Antibody mutations against a SpoOB alpha-helical domain-containing protein

The target was a SpoOB alpha-helical domain-containing protein from Thermoanaerobacterium: MTKNDEEYLIEYINLKRHEYINDLQVLLGYAQLGKTDKIFEYIQKVIDKSNDERTVFNSGMDNIMKYIKNKIEDN

Starting antibody Fv, with heavy (HC) and light (LC) chains each numbered sequentially: VH: QVQLVESGGGLVQPGGSLRLSCAASGFTFSKYSMSWVRQAPGKGLEWVSAISKGVDIEYYADSVKGRFTISRDNSKNTLYLQMNSLRAEDTAVYYCARAHGNRGFPYSLGVWGQGTLVTVSS VL: QSALTQPASVSGSPGQSITISCTGTSSDIGGYNYVSWYQQHPGKAPKLMIYGVKPASSGVSNRFSGSKSGNTASLTISGLQAGDEADYYCSSYDSSSNSLVFGTGTKVEIK

Predicted structure:
């Protein structure tokens, strides 16, 4: 049985929820250690990742599904 | 030496088709997003199309959507632009360009080819 | 499509500083987008000079710097030299069209 598009979308949502928590935990760790330089660097990295996804999600459903399937299958 | 070399330009009639190639060397081609940028004679730069690294997401300027197709062959280190339904306003030098960084969209173009001229005329 | 607006020309004397403006909208320069600047000599391909605020590579002089505020970006060239005489283009991602957008171009003249 191959996955359908709805299953890929649900998996992607769960992947993104996991990434949000991981990003927050990294930032919390740097904040607890007083590493302001690392906080700035990491926030920029998260912004860049989000901006790259923005270009995909602005490009239509076919591209969105191609991206999501690749992201899930590489995990 | 990082290098991009465009080819395939020439004279074509309106409504015709042409395929441009860009041969890449001196870097790991598959790691970079790529773009086509054109410049009409005596005019400014106009972005045409881009293709992402990795998943090959294709992006197009509104002026070329439905007529042009960008593609890449990582095994041949080559970027392509298939141009169909050509119009006089497509007349320009076409540049192949490589993303400056390793981003999924080529926001900034750090390496450029010499360009290839496309003339659309009766 | 909607090109970013640049002055047609800017001139300066050797050794002076000049600034080139690049004006867009909230969907491009005014958004979360770095602005790039390209130099183009006649008959040559563009060369990336600035990505954001600083030279894009060690091969680009630190006489070139970038900044932005609101919907306007600026390129500053200090210590003008004869080799700086060229056309300069800004660019930005535009979220409203999901495209890269170039400016109209500015010719820098040394007098």

None of these antibodies was made or assayed, so all structures and binding effects are predictions.

1. The HC Phe105Val/LC Asn98Gln mutant ranked far lower than the starting design. Originally, both residues rested against target Thr55, and LC Asn98 also hydrogen-bonded to its backbone and touched target Asn58. The mutant could not be placed reliably on the target. A smaller hydrophobic group or a longer amide may have spoiled the fit around Thr55.

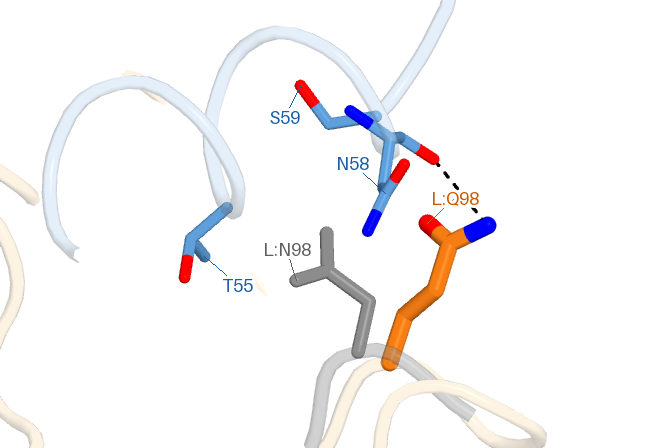
LC Asn98Gln is shown with the old side chain in gray, the new one in orange, and target Thr55, Asn58 and Ser59 in blue. These views use one predicted model apiece and draw its polar contacts as dashes; the text follows the consensus of the predictions, so the two can differ.

2. With HC Arg103Ile/Tyr107Arg, the design ranked lower than the start. HC Ile103 still touched target Asp48 but could not reproduce arginine's salt bridges to Asp48 and Asp52. HC Arg107 gave up tyrosine's hydrogen bonding to target Asp52, bonded to Thr55 and lay near Arg54. Moving positive charge from acidic partners to a basic neighbor was probably unfavorable.

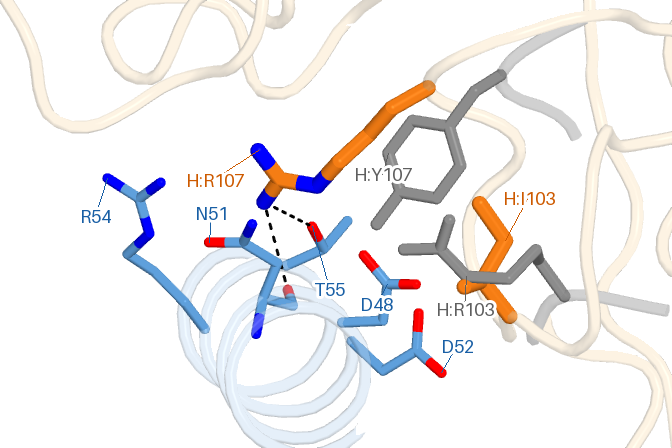
HC Arg103Ile/Tyr107Arg is shown with target Asp48, Asn51, Asp52, Arg54 and Thr55.

3. LC Tyr93Ser ranked far below the starting design. This CDR-L3 tyrosine had lain against target Arg54 and Thr55 while hydrogen-bonding to Asn58, and the mutant yielded no dependable binding geometry. Serine retains a hydroxyl, so the result suggested that the ring's reach and packing surface mattered.

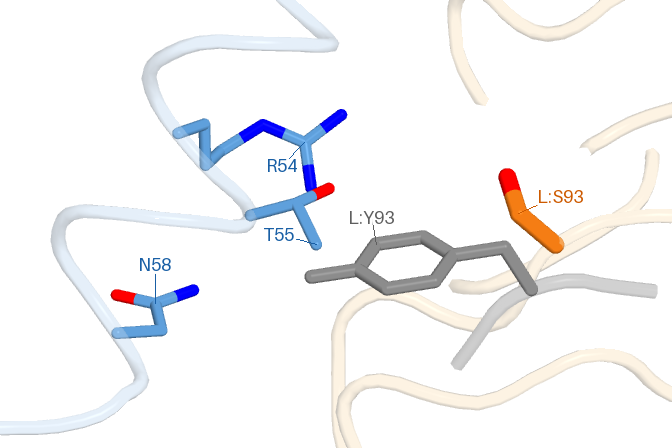
LC Tyr93Ser appears beside target Arg54, Thr55 and Asn58.

4. Combining HC Arg103Ile/LC Gly31Tyr gave a lower rank than the start. LC Tyr31 added packing and a hydrogen bond to target Arg54, where glycine had made no lasting contact. However, HC Ile103 again lacked the salt bridges, and HC Tyr107 stopped hydrogen-bonding to target Asp52. The losses at the acidic patch apparently outweighed any gain in CDR-L1.

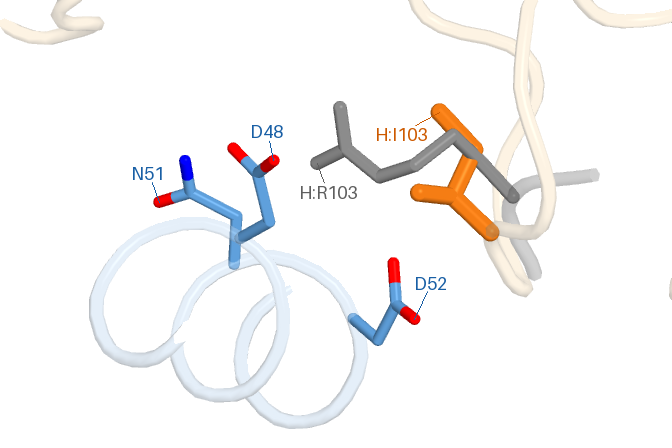
HC Arg103Ile is drawn with target Asp48, Asn51 and Asp52.

5. The HC Arg103Asn/LC Tyr93His mutant ranked lower, leaving the starting design as the current lead. HC Asn103 preserved the hydrogen bond to the backbone of target Asp48 but, being neutral, formed no salt bridge. LC His93 touched target Thr55 without tyrosine's contacts to Arg54 and Asn58. HC Tyr107 also lost its bonds to target Asp52. Either mutation could have contributed.

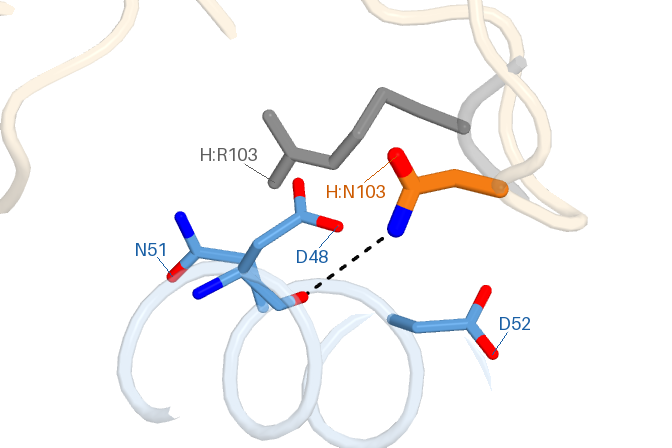
HC Arg103Asn is shown near target Asp48, Asn51 and Asp52.

6. HC Gly104Phe/Tyr107Phe ranked higher and became the current lead. In CDR-H3, HC Phe104 kept glycine's backbone hydrogen bond to target Asp52 and added packing against Asp52, Val56 and Tyr67. HC Phe107 lost tyrosine's hydrogen bonds but lay against target Asn51, Asp52 and Thr55. Covering more nonpolar surface plausibly made up for those bonds and for reduced CDR-H2 contact with target Lys66, although this mutant did not separate the two mutations.

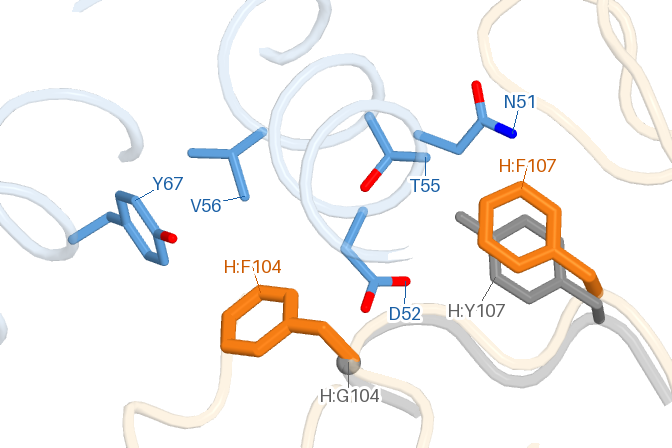
HC Gly104Phe/Tyr107Phe appears with target Asn51, Asp52, Thr55, Val56 and Tyr67.

7. HC Asn102Phe left the rank essentially unchanged and was not kept. Neither asparagine nor phenylalanine made persistent contact with the target. Even within CDR-H3, an added ring seemed to offer little without a surface to rest on.

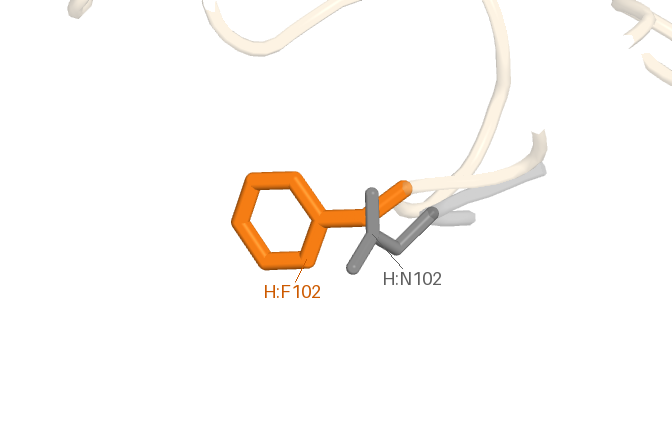
HC Asn102Phe is shown with no target residue close enough to draw.

8. The HC Ala99Ser mutant ranked higher and took over as the current lead. Neither residue, at the base of CDR-H3, steadily touched the target, and HC Phe104 lost its backbone hydrogen bond to target Asp52. The contacts did not explain the gain, though an indirect effect on loop shape was possible.

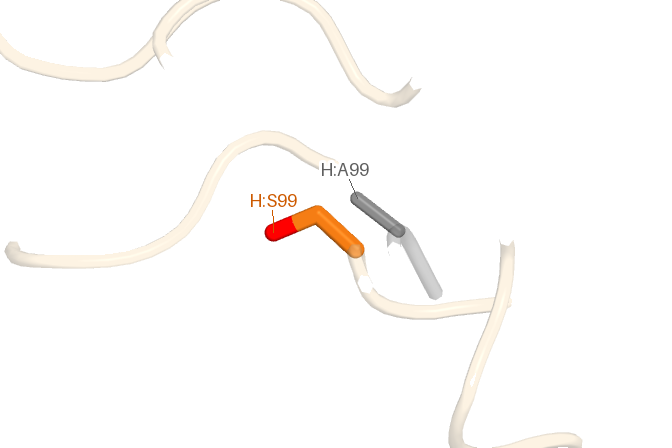
HC Ala99Ser is shown without target residues, as none lies nearby.

9. With LC Ser99Gly/Asn98Ser, the design ranked far lower than the current lead. LC Asn98 had hydrogen-bonded to the backbone of target Thr55 and fitted against Thr55 and Asn58, whereas the shorter serine only grazed Asn58. LC position 99 had no stable contact in either form. Lost reach was a likely cause, but glycine may also have loosened CDR-L3.

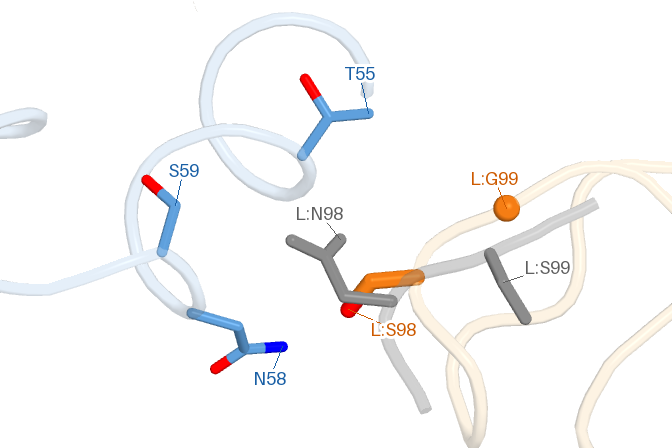
LC Asn98Ser/Ser99Gly is drawn beside target Thr55, Asn58 and Ser59.

10. HC Asp56Gln/Asn102Phe with LC Ser95Gly/Ser96Thr ranked higher, and all four mutations passed into the current lead. LC Ser95 had only brushed target Arg54 and Asn58, but glycine hydrogen-bonded to Asn58 through its backbone, perhaps helped by its flexibility. HC position 56 remained marginal to target Lys66, and the other two sites made no steady contact. CDR-L1 contacts shifted too: LC Tyr32 traded its bond to target Asn51 for packing against Asn51 and Arg54, LC Tyr34 gained a bond to Asn51, and LC Asn33 lost its bond to Arg54. No single mutation could be credited.

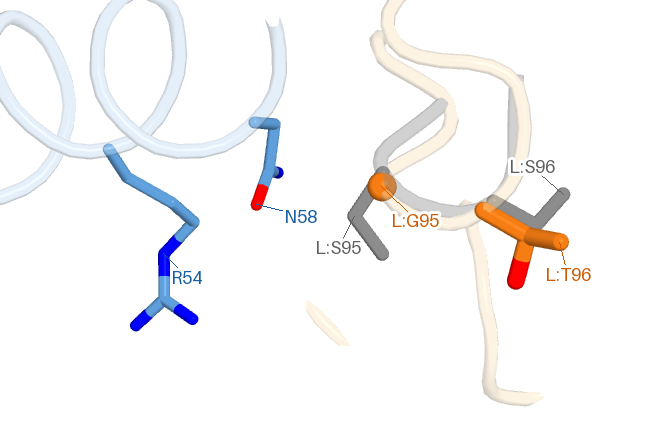
LC Ser95Gly/Ser96Thr appears with target Arg54 and Asn58.

11. The mutant carrying HC Arg103His/Phe104His/Phe107Gln and LC Tyr34Ser ranked below the current lead. The histidines hydrogen-bonded to target Asp48 and Asp52, but the salt bridges disappeared. HC Gln107 scarcely reached target Asn51, giving up the ring's broad packing, and LC Ser34 lost tyrosine's hold on target Asp48 and Asn51. New polar contacts apparently could not replace the lost charge pairing and aromatic surface.

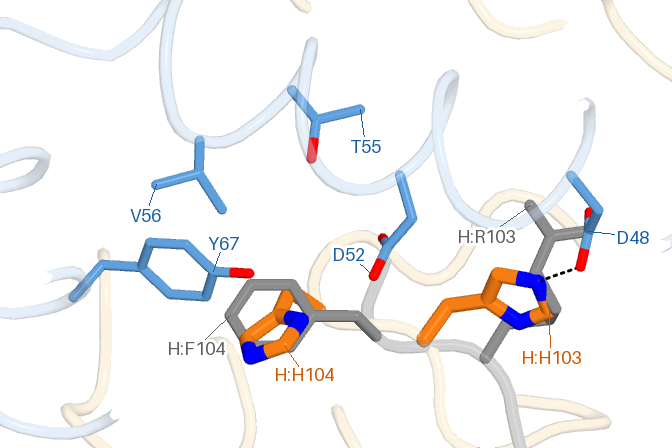
HC Arg103His/Phe104His is shown with target Asp48, Asp52, Thr55, Val56 and Tyr67.

12. HC Phe104Lys ranked far lower than the current lead. Lysine still touched target Asp52 and Tyr67, but it lost Val56 and formed no salt bridge despite the adjacent acid. HC Phe107 also lost packing against target Asn51 and Asp52, and LC Tyr93 its bond to target Asn58. This isolated mutation suggested that the ring at HC 104 both covered a nonpolar patch and supported neighboring contacts.

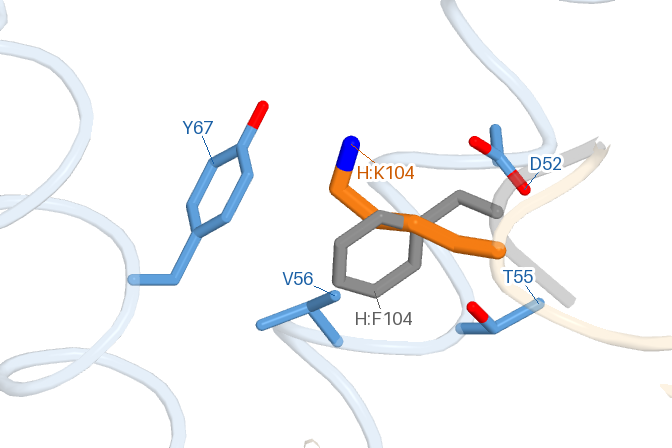
HC Phe104Lys is drawn near target Asp52, Thr55, Val56 and Tyr67.

13. Introducing HC Glu58Thr/Arg103Tyr/Phe105His and LC Tyr32Gln gave a far lower rank than the current lead. HC Tyr103 kept only packing against target Asp48, and HC Thr58 lost a faint contact with target Asn63. HC His105 stayed on target Thr55 and added a backbone bond to Asp52, while LC Gln32 exchanged packing for a backbone bond to target Asn51. HC Val55 and LC Tyr34 lost their hydrogen bonds to the target. The missing salt bridges probably contributed, but their share was unclear.

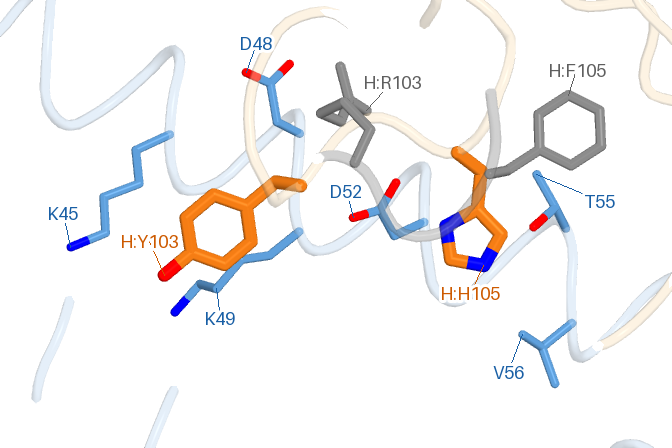
HC Arg103Tyr/Phe105His appears with target residues including Asp48, Asp52, Thr55 and Val56.

14. The HC Arg103Ile/LC Asn98Phe mutant ranked far below the current lead. It removed both the arginine that paired with target Asp48 and Asp52 and the asparagine that bonded to the target Thr55 backbone. No trustworthy complex emerged, so the new contacts were unknown, but neither nonpolar side chain could supply those polar interactions.

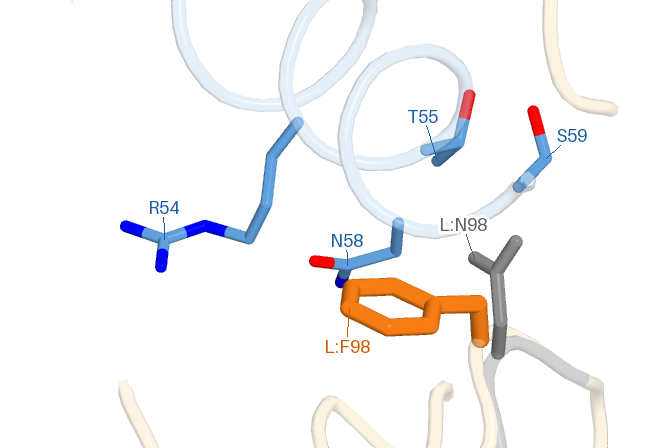
LC Asn98Phe is overlaid on the earlier design's pose, beside target Arg54, Thr55, Asn58 and Ser59.

15. HC Phe102Leu/Arg103Val with LC Tyr93Arg/Gly95Ser ranked far lower, and the current lead stood. Its placement on the target was too uncertain to interpret. HC Phe102 had made no steady contact, but the other mutations removed the salt-bridging arginine and replaced LC residues that hydrogen-bonded to target Asn58. Both regions of the interface may have suffered.

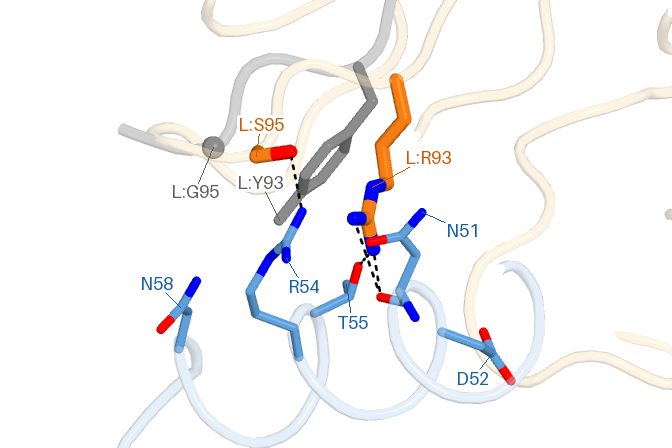
LC Tyr93Arg/Gly95Ser is shown with target Asn51, Asp52, Arg54, Thr55 and Asn58.

The best design was mutant 10, which ranked far higher than the start in predicted binding and had a confidently modelled interface. It carried HC Asp56Gln/Ala99Ser/Asn102Phe/Gly104Phe/Tyr107Phe and LC Ser95Gly/Ser96Thr.

Final sequence: VH: QVQLVESGGGLVQPGGSLRLSCAASGFTFSKYSMSWVRQAPGKGLEWVSAISKGVQIEYYADSVKGRFTISRDNSKNTLYLQMNSLRAEDTAVYYCARSHGFRFFPFSLGVWGQGTLVTVSS VL: QSALTQPASVSGSPGQSITISCTGTSSDIGGYNYVSWYQQHPGKAPKLMIYGVKPASSGVSNRFSGSKSGNTASLTISGLQAGDEADYYCSSYDGTSNSLVFGTGTKVEIK

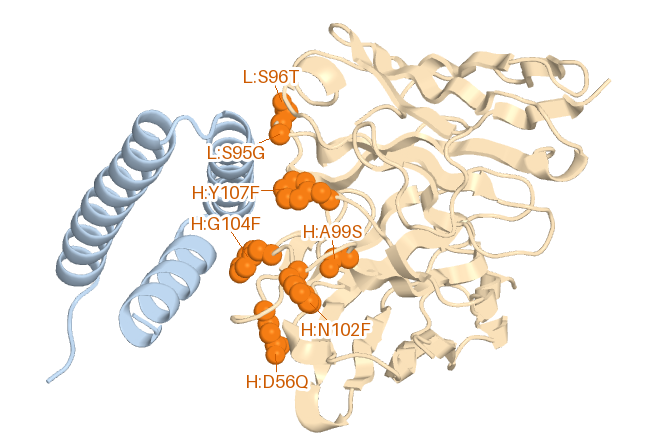
The whole final complex shows the target in pale blue and the antibody in pale orange, with side chains that differ from the start as orange spheres.

Against this helical site, the predictions favor a well-placed positive charge alongside aromatic packing. Arginine at HC 103 pairs with target Asp48 and Asp52; every mutant lacking it ranked lower, although it was never changed alone. Phenylalanine at HC 104 covers target Val56 and Tyr67, while HC Tyr59, Phe105 and Phe107 gather around target Thr55. LC Tyr93 and Asn98 supply a ring and a compact amide for target Thr55 and Asn58, with the backbone of LC Gly95 alongside. LC Tyr32 and Tyr34 meet target Asn51, and the nonpolar HC Val55 and Ile57 rest against target Lys66. Serine is preferred to alanine at HC 99, for unclear reasons.

The predictions argue most directly against lysine at HC 104 and serine at LC 93. Combined mutations also caution against neutralizing HC 103, resizing LC Asn98, placing positive charge near target Arg54, or trading well-packed rings for smaller polar side chains.